# Reading a nanobody interface with MoaD, edit by edit

The target is the molybdopterin biosynthesis protein MoaD from the Azotobacter group.

Target sequence: MPTLFVPAPFRKSVEDLSRLEVGAGSVSALLREVDTRYPGFNAQLHGPDGSVKKYIRIFVNGKDIKALDGMETALDTRDEVFIVSAMAGG

Starting nanobody, numbered sequentially: QVQLQESGGGLVQAGGSLRLSCAASGSSTGFIFAGWYRQAPGKQREFVAISVAGYLLYAGSVKGRFTISRDNAKNTVYLQMNSLEPEDTAVYYCNVEDPRDGYWGQGTQVTVSA

Every structure here, and every gain, loss or tie, is a computed estimate rather than a measurement.

## The CDR2 and CDR3 loops

Q: What do Tyr55→Asn and Pro99→Gly do to the starting nanobody, our first parent?

A: The variant ranks far worse. In the parent, Tyr55 of CDR2 rests against target Asn61, Gly62 and Phe82 and hydrogen-bonds to target Glu80, while the Pro99 backbone in CDR3 bonds to target Arg11. The variant cannot be placed reliably, so lost packing and a looser loop are only possible explanations.

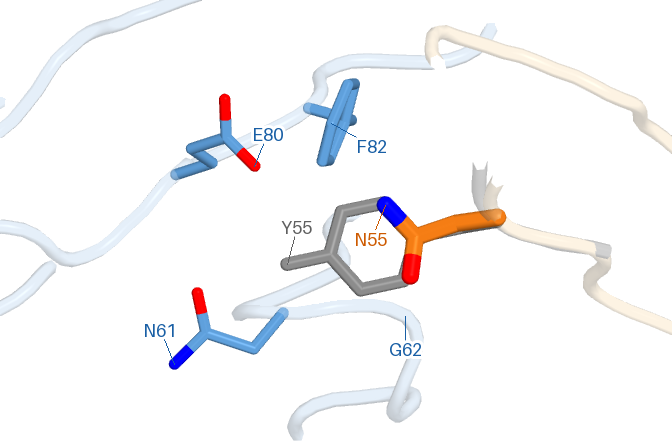
Tyr55→Asn on the parent's pose, with the old side chain gray, the new one orange, and target Asn61, Gly62, Glu80 and Phe82 blue. The close-ups each come from a single predicted structure, whose polar contacts are dashed; a bond that most other predictions lack is treated as absent in the text.

Q: How about Arg100→Leu with Asp101→Glu?

A: The pair is predicted to be tolerated, ranking about level, and the parent stays. Before and after, both positions only graze target Arg11, and position 101 also brushes target Ala8, so there is probably little to lose.

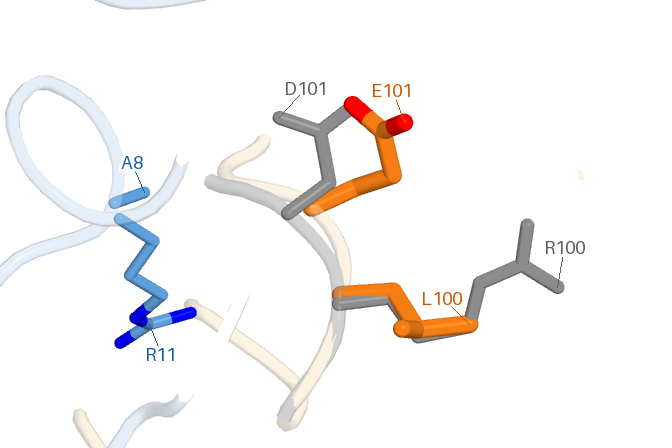
Arg100→Leu and Asp101→Glu beside target Ala8 and Arg11.

Q: What follows from Tyr55→Phe and Pro99→Ile?

A: They are computed to be strongly unfavorable, and no dependable pose emerges. Phenylalanine lacks the hydroxyl that can bond to target Glu80, and isoleucine lacks proline's backbone restraint. Either could matter.

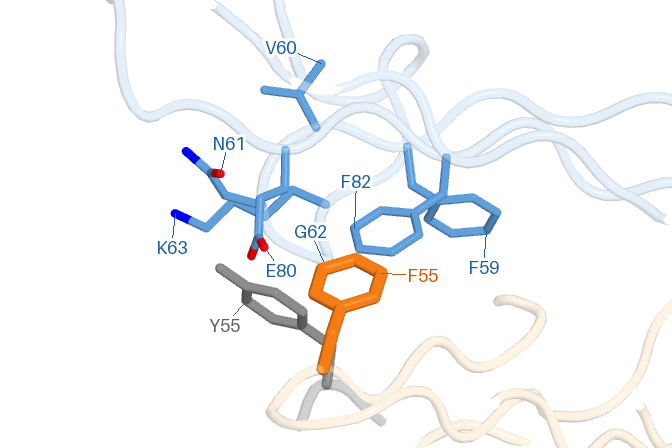
Tyr55→Phe on the parent's pose, near target Asn61, Glu80 and Phe82.

Q: And Tyr55→Trp, Glu97→Gln and Asp98→Pro together?

A: This variant ranks far worse, with its placement uncertain. The parent's Glu97 touches target Ala8, bonds to its backbone and forms a salt bridge with target Arg11, which also bonds to the binder's Asp98 backbone. Glutamine removes the bridging charge, proline may bend the loop, and tryptophan may crowd its site.

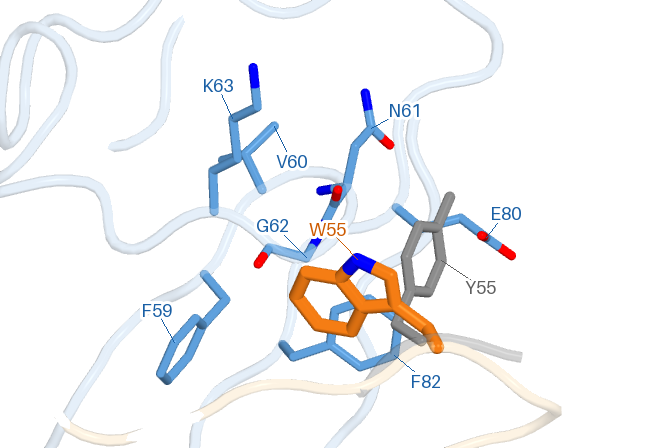
Tyr55→Trp on the parent's pose, among target Phe59, Asn61, Glu80 and Phe82.

Q: How do Leu57→Thr, Arg100→Asp and Gly102→Tyr fare?

A: They are predicted to be severely damaging. The parent's Leu57 lies against target Phe59 and Gly62, while the other two positions hardly reach MoaD. Smaller, more polar threonine may cover that patch poorly, but there is no trustworthy pose to check.

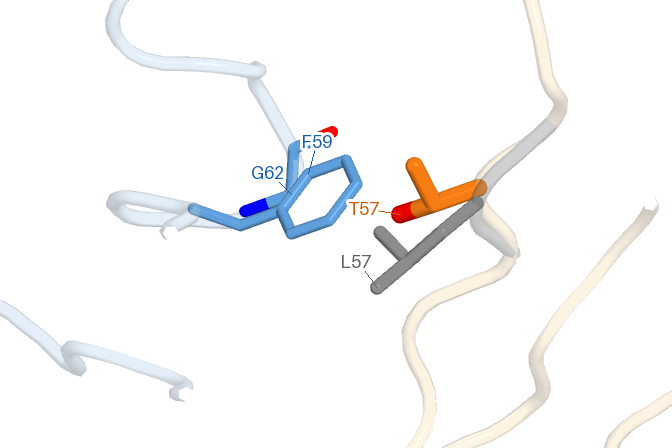
Leu57→Thr on the parent's pose, facing target Phe59 and Gly62.

Q: What about Phe33→Gln in CDR1, with Val52→Ile and Tyr55→Arg?

A: The variant ranks far better and becomes the parent. Binder Gln33 gives up phenylalanine's contact with target Phe82, while the longer Ile52 keeps its own and adds target Phe5. Binder Arg55 forms a salt bridge with target Glu80, hydrogen-bonds to the backbone and side chain of target Asn61, and still lies against Phe82.

Elsewhere, binder Leu57 gains target Phe82, binder Tyr37 loses a bond to the target's Ser85 backbone, and binder Phe47 leaves target Arg57. Arginine plausibly suits a site offering both an acid and hydrogen-bond acceptors, but the three edits share the credit.

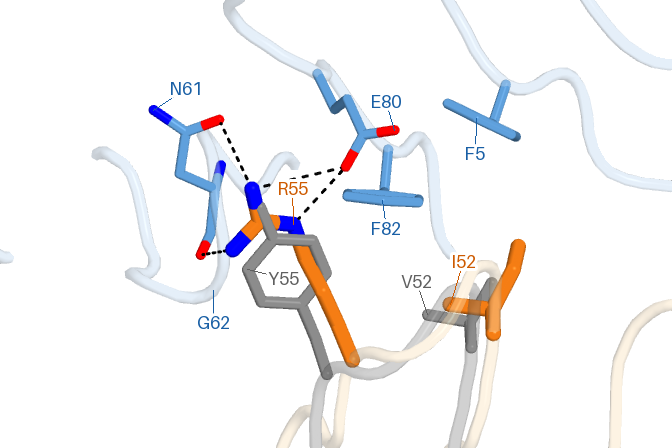
Tyr55→Arg and Val52→Ile with target Phe5, Asn61, Gly62, Glu80 and Phe82.

## Around target Arg11, Asn61 and Phe82

Q: On this parent, what do Leu57→His, Asp98→Gln and Asp101→Glu do?

A: They are computed to be highly unfavorable, leaving no reliable pose. The parent's Leu57 meets target Phe59, Gly62 and Phe82, a nonpolar patch that may suit histidine poorly. The backbone bond from binder Asp98 to target Arg11 could also be disturbed. The position 101 edit appears in the tolerated pair above, making it a weaker suspect.

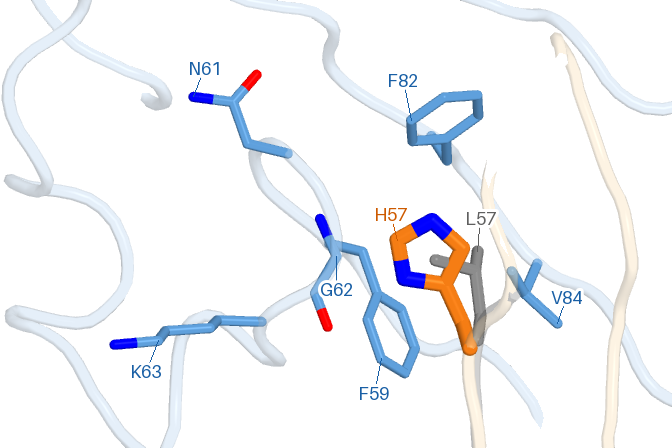
Leu57→His on the parent's pose, near target Phe59, Gly62 and Phe82.

Q: Where does Asp98→Glu with Pro99→Ala rank?

A: It ranks worse. Both positions keep their backbone bonds to target Arg11, so the contacts do not explain the drop. A change in loop shape or stiffness is one possibility.

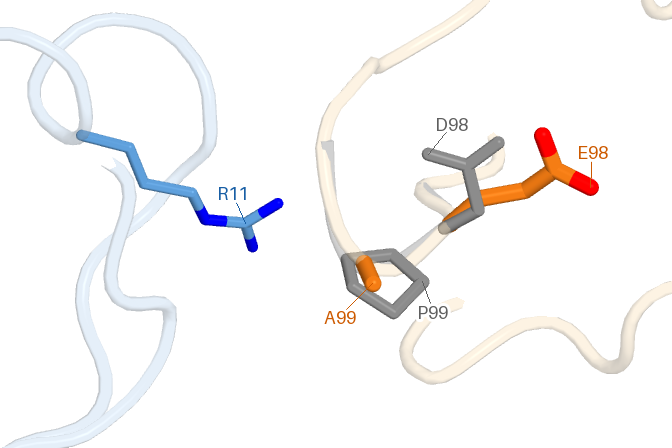
Asp98→Glu and Pro99→Ala beside target Arg11.

Q: What happens with Arg55→Lys and Arg100→Lys?

A: The pair is predicted to be very damaging. Binder Lys55 keeps the salt bridge to target Glu80 and the packing against target Asn61 and Phe82, but loses both hydrogen bonds to Asn61. Position 100 still only skims target Arg11. This suggests that charge alone cannot replace arginine's branched array of donors.

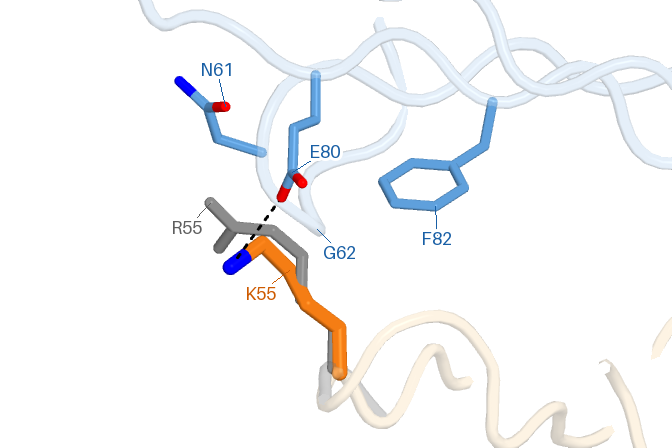
Arg55→Lys with target Asn61, Gly62, Glu80 and Phe82.

Q: What if Arg55→Lys comes with Ile52→Leu and Asp98→Asn?

A: The result ranks far worse. Binder Lys55 holds target Glu80 and Phe82 but loses Asn61 altogether, and binder Leu52 misses target Phe5. Binder Asn98 keeps the backbone bond to target Arg11, and binder Tyr37 regains its bond to target Ser85, apparently without compensating.

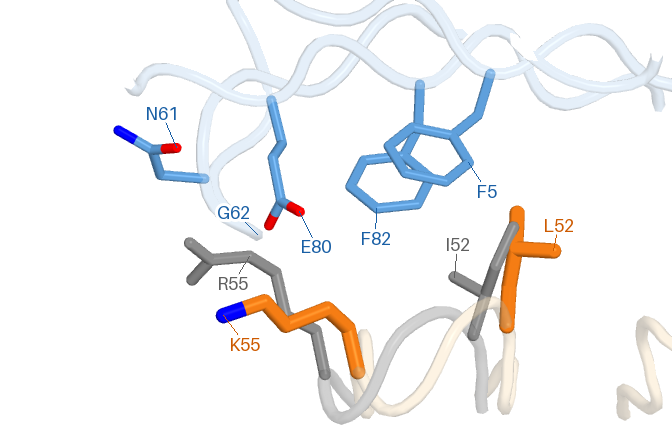
Arg55→Lys and Ile52→Leu with target Phe5, Asn61, Glu80 and Phe82.

Q: How does the parent respond to Asp98→Trp and Pro99→Ala?

A: The change is computed to be strongly unfavorable. Neither position holds target Arg11 any longer, though binder Arg100 finds the backbone of target Asp16. Farther off, binder Ile50 loses target Val84, binder Ile52 loses target Phe5, and binder Arg55 loses one bond to target Asn61. Since Ala99 does less harm alongside Glu98, the bulky tryptophan may be shifting the interface.

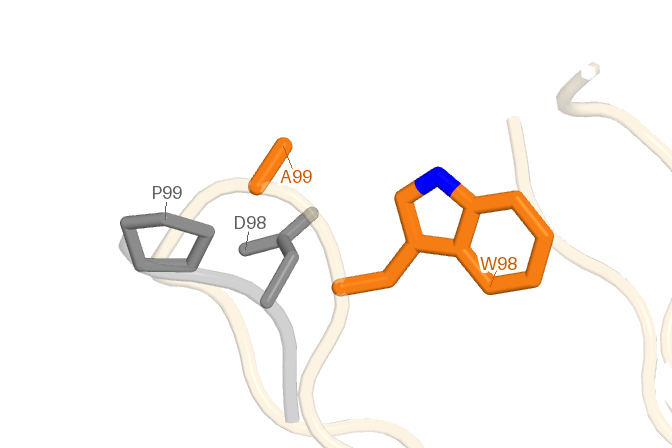
Asp98→Trp and Pro99→Ala, with the parent laid onto the new pose and no target residue close enough to draw.

Q: What comes of Ile52→Thr, Tyr58→Phe and Pro99→Tyr?

A: The variant ranks far worse. Binder Thr52 keeps target Phe82 but not Phe5, and binder Tyr99 trades the backbone bond for glancing contact with target Arg11 and Ser18. Binder Arg55 also drops a bond to target Asn61, while position 58 remains at the fringe of target Phe59. Losses in both loops may add up.

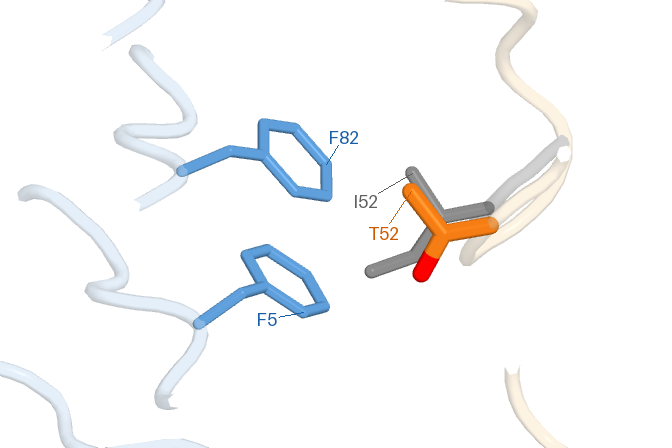
Ile52→Thr beside target Phe5 and Phe82.

Q: And Ile52→Val with Pro99→Ser?

A: This pair is predicted to be damaging. Binder Ser99 preserves the backbone bond to target Arg11, while the shorter Val52 retains target Phe82 and loses Phe5. Reduced packing, a freer loop or both could be responsible.

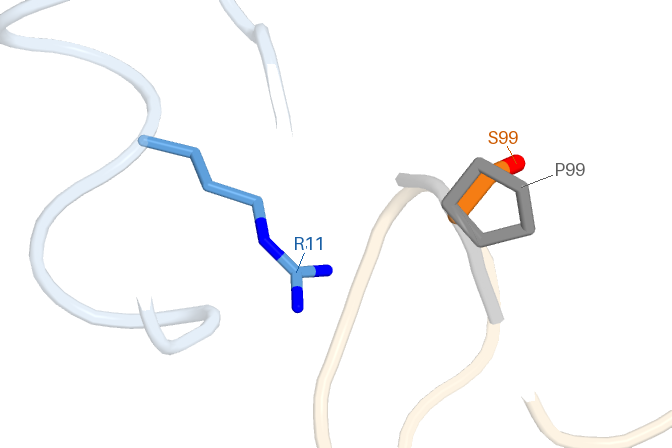
Pro99→Ser beside target Arg11.

Q: Where do Ile52→Trp, Tyr58→Phe and Gly102→Met leave the design?

A: It ranks worse. Binder Trp52 adds target Val6 to Phe5 and Phe82, and position 58 stays peripheral. Binder Met102 now leans on target Ala8, but binder Glu97 loses its packing and hydrogen bond there, and binder Arg55 loses a bond to target Asn61. The added bulk may displace more useful interactions.

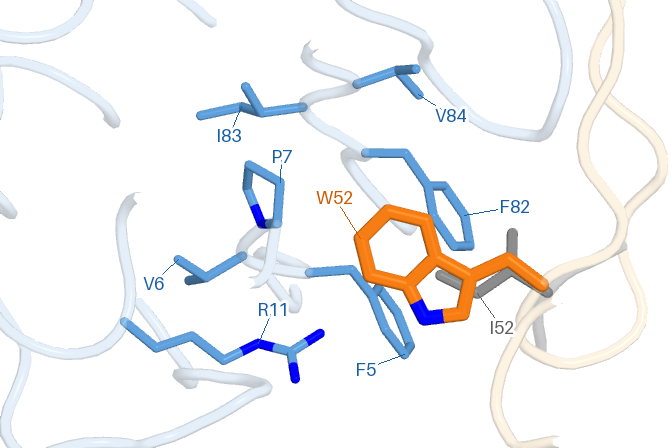
Ile52→Trp among target Phe5, Val6, Phe82 and Val84.

## The surface at target Val84

Q: What is the effect of Ile50→Leu and Leu56→Glu in CDR2?

A: They are predicted to be highly advantageous, and this variant becomes the parent. Position 50 sits against target Val84 before and after, position 56 has no lasting contact in either form, and binder Phe47 regains target Arg57. Leucine's different branching may let the surfaces settle together, or glutamate may act indirectly. The contacts cannot separate these possibilities.

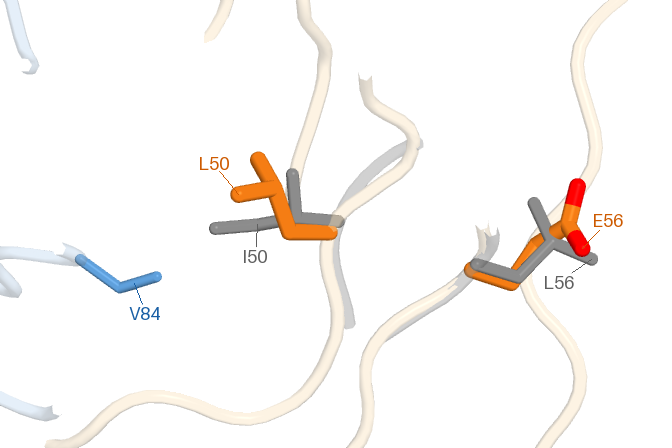
Ile50→Leu and Leu56→Glu with target Val84.

Q: What do Ile32→Val and Leu50→Val do from here?

A: They are computed to be strongly unfavorable. Binder Val50 scarcely reaches target Val84, probably because it is shorter than leucine or isoleucine. In CDR1, Val32 still grazes target Arg11 but no longer Ser18. New packing between binder Tyr37 and target Ser85 does not rescue the variant.

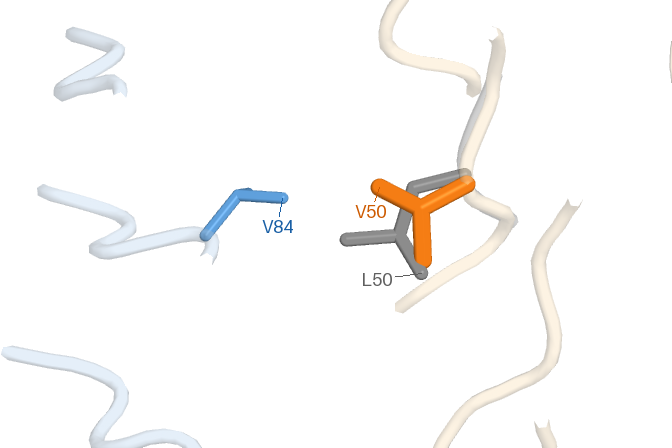
Leu50→Val facing target Val84.

## The whole interface

The best design carries Phe33→Gln, Ile50→Leu, Val52→Ile, Tyr55→Arg and Leu56→Glu. It ranks far better than the start, with a confidently modelled interface.

Its sequence: QVQLQESGGGLVQAGGSLRLSCAASGSSTGFIQAGWYRQAPGKQREFVALSIAGRELYAGSVKGRFTISRDNAKNTVYLQMNSLEPEDTAVYYCNVEDPRDGYWGQGTQVTVSA

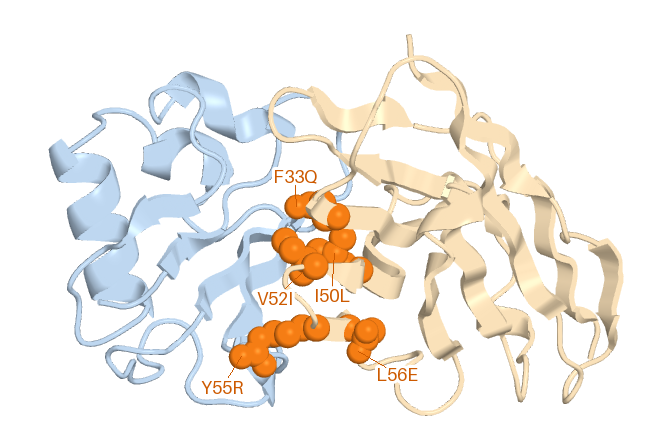
The whole complex, with MoaD pale blue, the nanobody pale orange and side chains that differ from the start as orange spheres.

The predictions favor well-fitted nonpolar cover for MoaD's strands. Binder Ile52 and Ala53 meet target Phe5 and Phe82, binder Leu57 spans target Phe59 and Phe82, and binder Leu50 joins framework Tyr37 and Phe47 around target Val84. They also favor two charged anchors: binder Arg55, pairing with target Glu80 and the Asn61 backbone, and binder Glu97, pairing with target Arg11 and the Ala8 backbone. The backbones of binder Asp98 and Pro99 complete the hold on Arg11.

Because every variant combines edits, the cautions are inferences. The predictions argue against shortening binder positions 50 or 52, putting polar residues at 57, replacing Arg55 with lysine, disturbing Asp98 and Pro99, and adding bulk at the expense of existing hydrogen bonds.